# Designing an antibody Fv against a Microviridae nonstructural protein

Our target is a nonstructural protein from unclassified Microviridae, possibly just one domain of it.

Target sequence, whose residues take no prefix: MHRKRVTMIQKMFSIYDQKSGTFHVPFFKPTHGEAERDFRSAVNDPKSTLNQYPDDFDLYYLGEYDSNVGKFAPLDSPNHCLKAVQCVNPKPLQN

Starting Fv, numbered sequentially along each chain, with H: for heavy and L: for light: VH: EVQLVESGGDLVKPGGSLKLSCAASRFTFSEYYMSWVRQTPDKRLEWVATILNKRGKKYYPDSVKGRFTISRDNAKNTLYLQMSSLRSEDTAMYYCARLYEWVPEYWGQGTSVTVSS VL: DVVMTQTPLSLPVSLGDQASISCRSSQSLQRISGNNYLHWYLQKPGQSPKVLMYKLEPFNSGVSDRFSGSGSGTDFTLKISRVEAEDLGVYFCSQDFDLSITFGAGTKLELK

The predicted pose of the binder on its target:
Amino acid sequence: MHRKRVTMIQKMFSIYDQKSGTFHVPFFKPTHGEAERDFRSAVNDPKSTLNQYPDDFDLYYLGEYDSNVGKFAPLDSPNHCLKAVQCVNPKPLQN
Amino acid sequence: EVQLVESGGDLVKPGGSLKLSCAASRFTFSEYYMSWVRQTPDKRLEWVATILNKRGKKYYPDSVKGRFTISRDNAKNTLYLQMSSLRSEDTAMYYCARLYEWVPEYWGQGTSVTVSS
Amino acid sequence: DVVMTQTPLSLPVSLGDQASISCRSSQSLQRISGNNYLHWYLQKPGQSPKVLMYKLEPFNSGVSDRFSGSGSGTDFTLKISRVEAEDLGVYFCSQDFDLSITFGAGTKLELK
Repeated sequence: MHRKRVTMIQKMFSIYDQKSGTFHVPFFKPTHGEAERDFRSAVNDPKSTLNQYPDDFDLYYLGEYDSNVGKFAPLDSPNHCLKAVQCVNPKPLQN
Repeated sequence: EVQLVESGGDLVKPGGSLKLSCAASRFTFSEYYMSWVRQTPDKRLEWVATILNKRGKKYYPDSVKGRFTISRDNAKNTLYLQMSSLRSEDTAMYYCARLYEWVPEYWGQGTSVTVSS
Repeated sequence: DVVMTQTPLSLPVSLGDQASISCRSSQSLQRISGNNYLHWYLQKPGQSPKVLMYKLEPFNSGVSDRFSGSGSGTDFTLKISRVEAEDLGVYFCSQDFDLSITFGAGTKLELK
């Protein structure tokens, strides 16, 4: 039985903490845009560590996960996506 | 409406020092990053300094690093720029600015600094 | 430092003309998501600069739909479809890609 492979690629991301020198537990999103949106929301949550110390945190892209075969395709090294310090904005987004 | 009023601009000799102030009102000053940006006589814009609101981490271009210090007093809603070892190329209109993320959004009217013998 | 090169430095126009202003950066301003960290300011006579375009889009609803930003990476353009008197002044491009801000030299949009 042959099934055409369904594209179930997830992009793997993590937040690097400059003070600890470590990456957080990774998370997965279908696109860079969704990962950035969620990262921006966390940075602008007043209770988050990212909001308190935005100059310590960066979003990185680590690779992909293919759920059809259970295989990671890691990058040779993490690719930088976005600086938390550049995302802080208490002003509501303008229409 | 955001209001930013710069003061303290003056005529100074090379090697001299000067402290600029910026009085902020009509917004919650302590929630925002703040910058100084200058406009030189040839009308070019140059970023001078940025200060974060919580830990107060400070950022400078190489042209002023070590000579200028940005600071803030959140209780007084005031931004400062301490300038030392002034040079003729520091002659400019100095603007105080409130940032939208990392972008200077609201600018004051400026205060004029002239460095001349 | 990221060098921003604007052309032309002076742009004489008649009201109703289309205007086009170019900005080139010495390195890419595009992040991996596709966002370009390139902004436009307008400084009207006797005023301080104001943000017009943020990451190539109108900064707020007060920006006329006659303005459009385009480009990617290192080459960017601001277009004004029909110049009106309130559009006159100096336009600056700027970047903040790496937490260092630099500006183009400016383009003066003025009546012939």

The structures here are computed, so every effect on binding is a prediction rather than a measurement.

## The target's tail and the surface around V85 and Q86

We begin with H:R98→T, H:E105→D and L:F59→L, and what they do to predicted binding is strengthen it. H:R98, in CDR-H3, sits near the target's K91, positive charge against positive charge. Threonine removes that pairing and lies against L93. The other two positions, previously without steady contacts, now both touch P92, and H:D105 hydrogen-bonds to the backbone of L93. H:V2, H:Y32 and H:Y100 also close in on this C-terminal tail, while H:E31 lets go of P90. A better seat for the tail is the likely explanation, though we cannot credit any single replacement. We carry all three forward.

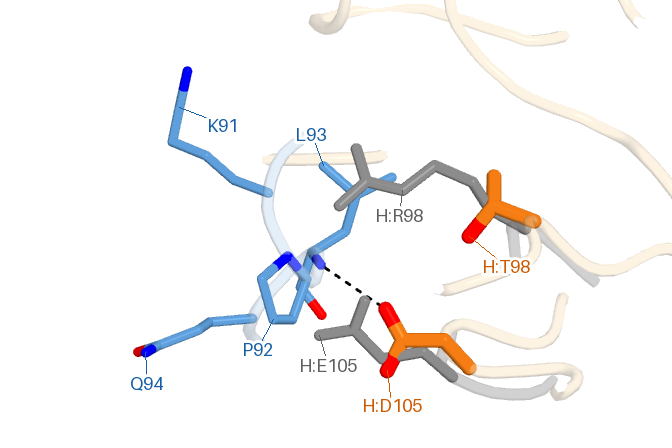
H:E105→D and H:R98→T beside the target's K91, P92, L93 and Q94, with old side chains gray, new ones orange and target residues blue. Here and below, any dashes link polar atoms that lie close in one sampled model; a bond that most other predictions lack is treated as absent in the text.

With H:Y33→F in CDR-H1, the modelled binder plausibly holds the target about as well as before. Tyrosine rests against V85 and V88 and hydrogen-bonds to the V85 backbone. Phenylalanine keeps the greasy contacts and gives up the bond, suggesting that the ring does most of the work. We keep tyrosine in the best design so far.

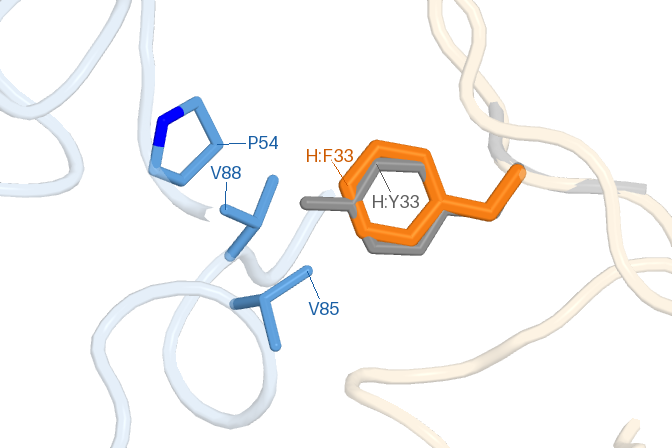
H:Y33→F with the target's P54, V85 and V88.

Now H:F27→Y, also in CDR-H1: predicted binding is far down against the best design so far. Either ring touches L93, but with tyrosine the pose shifts. H:D105 loses its bond to the L93 backbone, L:L59 leaves P92, and L:I32 leaves N79. Perhaps there is no comfortable place for an added hydroxyl here. Phenylalanine stays.

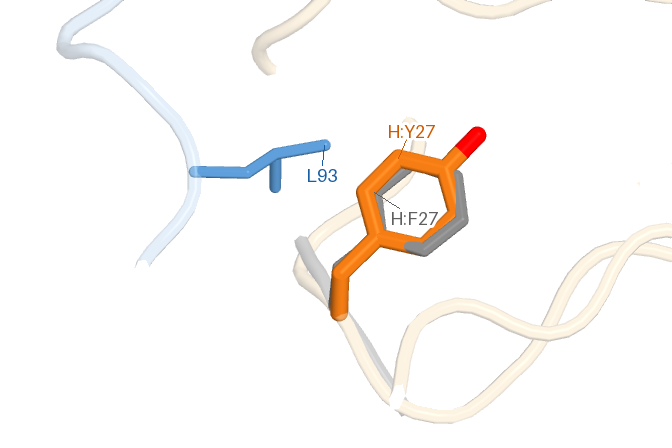
H:F27→Y near the target's L93, with the old binder laid onto the new pose.

The predicted outcome of L:R31→N, in CDR-L1, is a large loss of binding. Arginine reaches out to hydrogen-bond with the target's H80 and Q86, whereas the shorter asparagine only grazes E36, C81 and L82. The tail also slips from H:D105 and L:L59, and a new salt bridge from H:R55 to D56 does not make up for it. Arginine's reach and hydrogen-bond donors seem to matter, and we retain it.

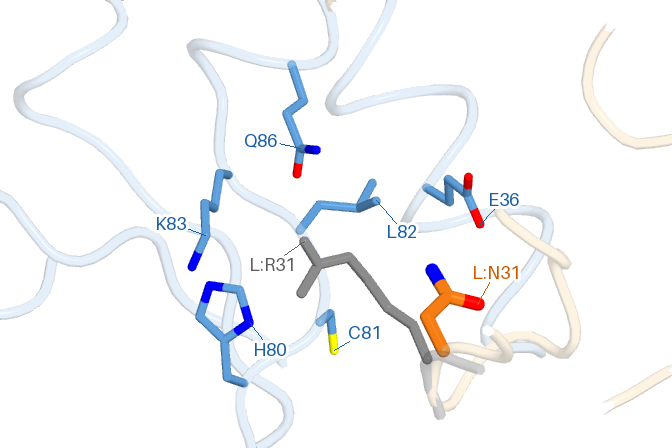
L:R31→N among the target's E36, H80, C81, L82, K83 and Q86.

Given L:L59→M and L:F97→K, computed binding drops. Methionine in CDR-L2 meets P92 just as leucine does. In CDR-L3, phenylalanine brushes K83 and Q86, while lysine finds no steady partner. The bonds from H:Y33 to V85 and from L:R31 to H80 disappear too. A positive charge near K83 may be unwelcome, but we cannot separate the two replacements, and we take neither.

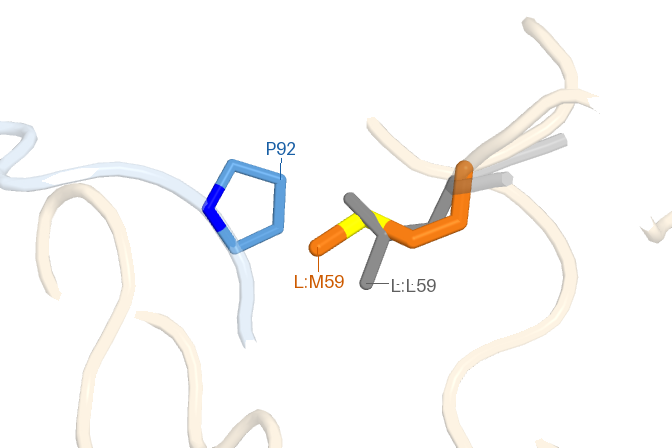
L:L59→M next to the target's P92.

What L:L59→F and L:D96→S do to modelled binding is strengthen it. The first restores the original phenylalanine, whose broader side chain now covers Q94 as well as P92. The second keeps a hydrogen bond to Q86 that uses the binder's backbone and so needs no acidic side chain. L:V51 gains a backbone bond to Q94, and L:F97 gains one to Q86. These additions may outweigh the loss of the H:Y33 bond to V85, the L:R31 bond to H80 and the L:L99 contact with V85. Both replacements enter the best design so far.

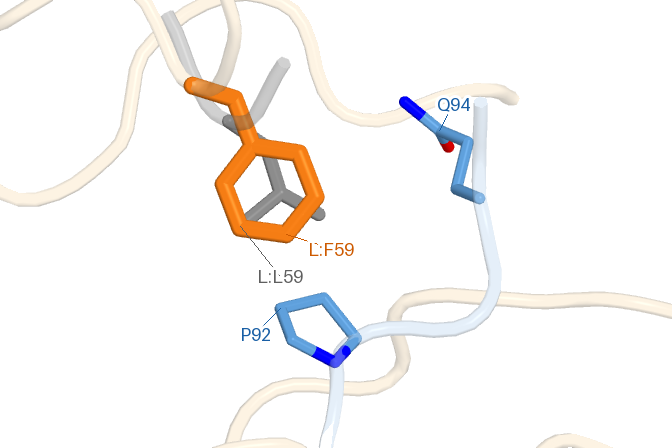
L:L59→F with the target's P92 and Q94.

On this new background we return to H:Y33→F, and the binder is predicted to hold the target better. Both rings lie against V85 and V88, but this time tyrosine has no bond to V85 to give up. Removing an unpartnered hydroxyl beside two valines is plausibly favorable, which would explain why the same replacement was neutral earlier. Elsewhere, H:K54 picks up Q52 and L:I32 leaves N79. We carry H:F33 forward.

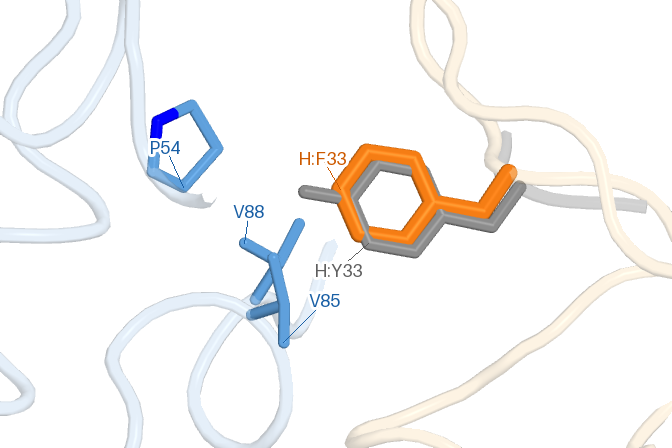
H:Y33→F on the updated binder, with the target's P54, V85 and V88.

## The acidic patch and its neighboring valines

Take H:R55→L in CDR-H2: predicted binding is flat against the best design so far. Arginine leans on Y53 and forms salt bridges with D55 and D56, but also sits near the positive K19. Leucine keeps only Y53. The lost attraction and the relieved repulsion may cancel, or these charges may simply contribute little. We leave arginine in place.

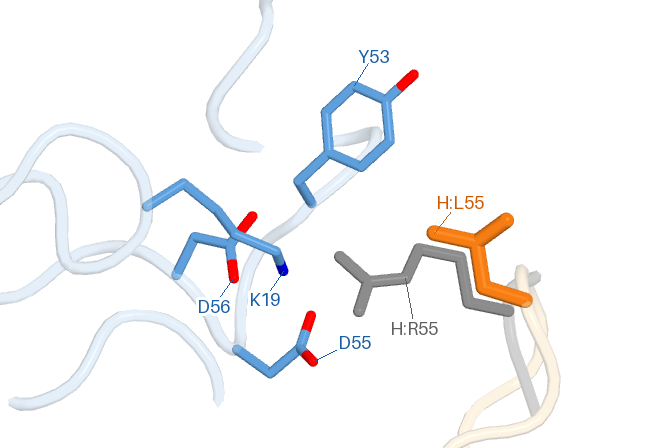
H:R55→L with the target's K19, Y53, D55 and D56.

The computed outcome of H:F33→W is a steep loss of binding. Tryptophan keeps V85 and V88 and adds P54, and CDR-L1 gains some contacts too. But CDR-H2 loosens: H:L52 leaves D55, H:K54 leaves Q52, and H:R55 loses its salt bridge to D56. The larger ring probably crowds the neighboring loop, so touching more of the target need not mean fitting it better. We stay with phenylalanine.

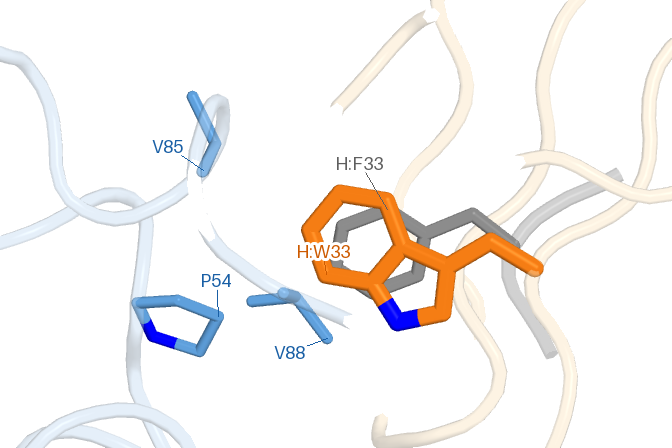
H:F33→W against the target's P54, V85 and V88.

## Polar contacts and the rim of the interface

Given H:E101→G, H:D105→L and L:D98→A, predicted binding falls. H:E101, in CDR-H3, forms a salt bridge with R40 and lies along C87 and N89. Glycine keeps backbone bonds to V88 and N89 but loses those side-chain contacts. H:D105 touches P92 and bonds to the backbone of L93 and Q94, while leucine holds none of them. L:K50 and L:V51 also release Q94. Position L:98 only skims Q86 either way, so the heavy-chain replacements are the likelier causes. None is kept.

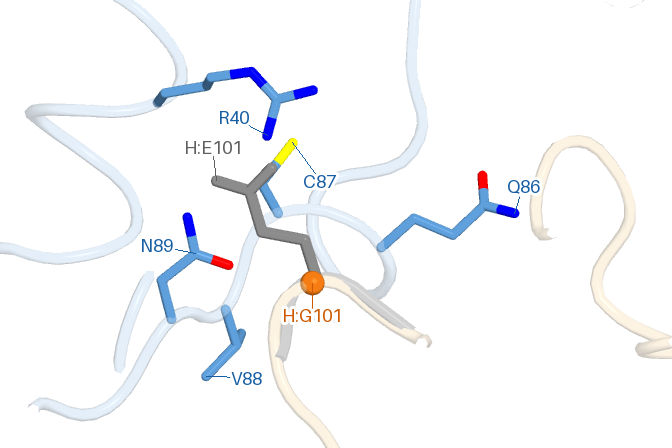
H:E101→G with the target's R40, Q86, C87, V88 and N89.

What H:E31→S, L:R31→F and L:S33→D do to predicted binding is weaken it severely. The model cannot place this design on the target with confidence, so we can reason only from the old contacts. H:E31 hardly touches P90. L:R31 rests on L82 and hydrogen-bonds to Q86, a bond that a phenyl ring cannot supply. L:S33 bonds to E36, where aspartate would set acid against acid. Either CDR-L1 replacement could be responsible, and we drop all three.

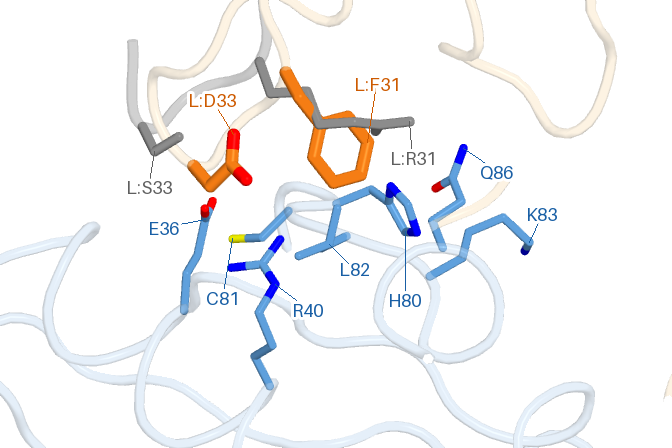
L:R31→F and L:S33→D laid onto the earlier design's pose, near the target's E36, R40, H80, C81, L82, K83 and Q86.

With H:T98→H and L:F97→M, the modelled binder plausibly holds the target less well. Threonine touches L93, but histidine makes no steady contact, and H:Y32 and H:Y100 lose L93 and P92 respectively. Methionine only brushes Q86, without the backbone bond seen with phenylalanine. Like arginine before it, histidine may be too bulky to let the tail settle, though the light-chain replacement could share the blame. The best design so far is unchanged.

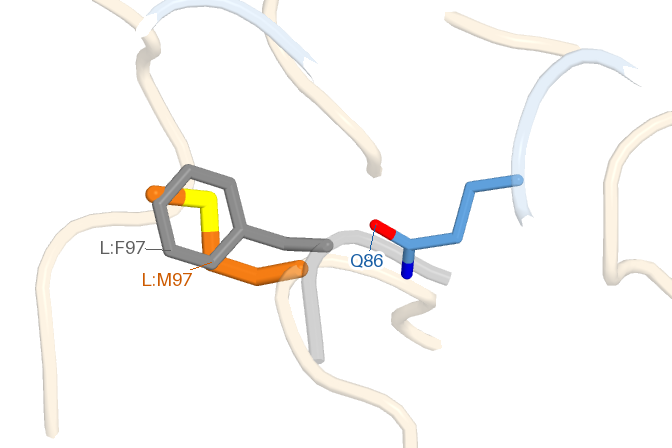
L:F97→M beside the target's Q86.

Now H:Y32→I with L:S33→H: computed binding is sharply down. Tyrosine in CDR-H1 spans P90 and L93 and hydrogen-bonds to the K91 backbone. Isoleucine touches P90 and P92, but loses L93 and the bond, while H:Y100 and H:D105 lose P92. Histidine in CDR-L1 keeps serine's bond to E36 and adds contacts with the target's H32 and L82. The disturbed tail looks the likelier cause, although histidine's bulk may contribute. We discard both.

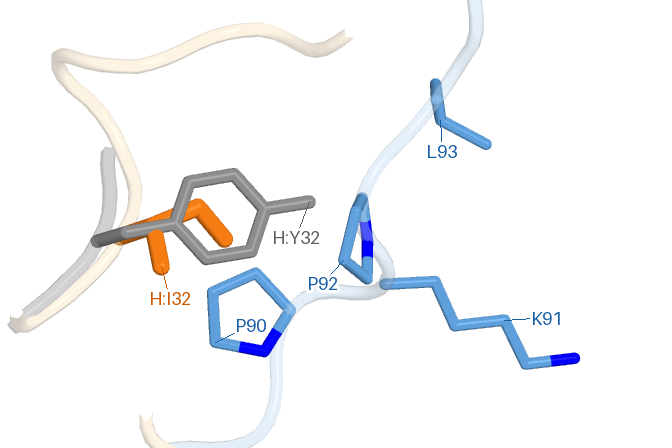
H:Y32→I along the target's P90, K91, P92 and L93.

The predicted outcome of H:F27→S and L:R31→L is a large loss of binding. Serine gives up phenylalanine's contact with L93, and H:Y32, H:T98 and H:D105 each lose a hold on the tail. Leucine cannot make arginine's bond to Q86 and only grazes E36, C81 and L82. Both positions have already proved sensitive to single replacements, so each may contribute. Neither replacement goes forward.

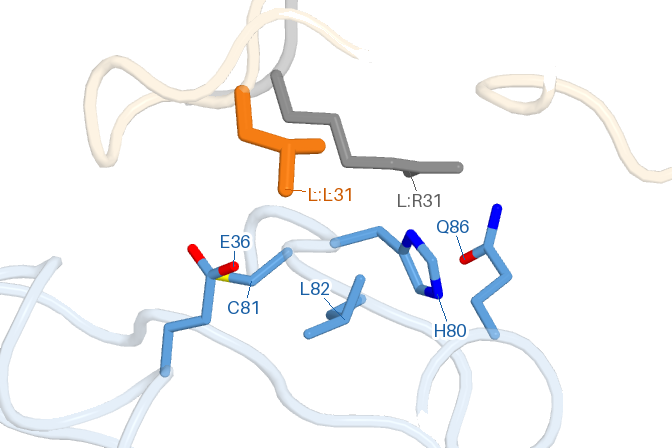
L:R31→L among the target's E36, H80, C81, L82 and Q86.

## CDR-H2 and the target's D55

Given H:R55→K, modelled binding stays level. Lysine reproduces arginine's contact with Y53, its salt bridges to D55 and D56, and its closeness to K19. Across the interface, L:I32 loses C81. Since leucine is also tolerated, the Y53 contact that all three share may matter more than the charge. Arginine remains.

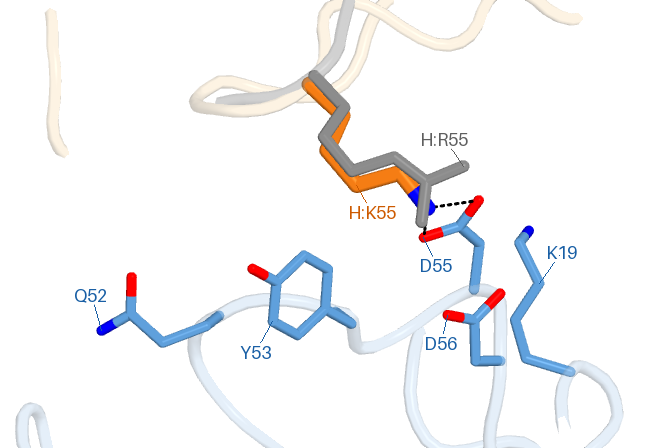
H:R55→K with the target's K19, Q52, Y53, D55 and D56.

What H:K57→Y and H:Y106→S do to predicted binding is weaken it. Tyrosine at H:57 touches D55 as lysine does, and serine at H:106, in CDR-H3, still touches L93. Meanwhile, H:D105 loses P92 and L:K50 loses Q94. The direct contacts do not explain the drop, though removing a positive charge near D55 or a ring beside the tail might. We keep neither.

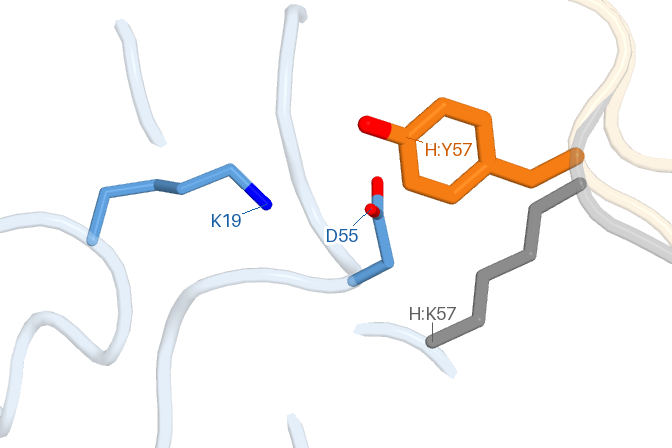
H:K57→Y near the target's K19 and D55.

## What this target wants from a binder

The best design overall carries H:Y33→F, H:R98→T, H:E105→D and L:D96→S, with L:F59 back as it began. It is predicted to bind far better than the starting Fv, and its modelled interface is confident.

Final sequence: VH: EVQLVESGGDLVKPGGSLKLSCAASRFTFSEYFMSWVRQTPDKRLEWVATILNKRGKKYYPDSVKGRFTISRDNAKNTLYLQMSSLRSEDTAMYYCATLYEWVPDYWGQGTSVTVSS VL: DVVMTQTPLSLPVSLGDQASISCRSSQSLQRISGNNYLHWYLQKPGQSPKVLMYKLEPFNSGVSDRFSGSGSGTDFTLKISRVEAEDLGVYFCSQSFDLSITFGAGTKLELK

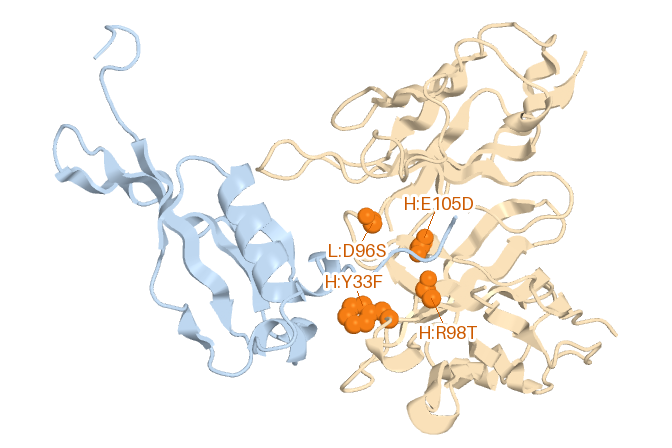
The whole final complex, with the target pale blue, the binder pale orange and side chains that differ from the start as orange spheres.

The predictions favor, above all, a cradle for the target's tail from P90 to Q94. Aromatic rings at H:27, H:32, H:106 and L:59 line it, with a compact threonine at H:98 and an aspartate at H:105 to bond with the tail's backbone. Of these, only H:F27 is varied alone, so the rest draw their support from combined replacements.

Over V85 and V88, the models prefer phenylalanine at H:33, with the untested H:W102 nearby against V85 and Q86. Around Q86, they favor the long arginine at L:31 and backbone bonds from L:S96 and L:F97. The preferred design also pairs H:E101 with R40 and offers E36 small, neutral hydrogen-bond donors at L:S33 and L:N35. H:55 is more forgiving, accepting arginine, lysine or leucine against Y53.

The predictions argue against tryptophan at H:33, tyrosine at H:27 and giving up arginine at L:31. More tentatively, they discourage bulky side chains at H:98, an acid facing E36, and removing the acids at H:101 and H:105. Above all, avoid buying a new local contact at the cost of the hold on the tail.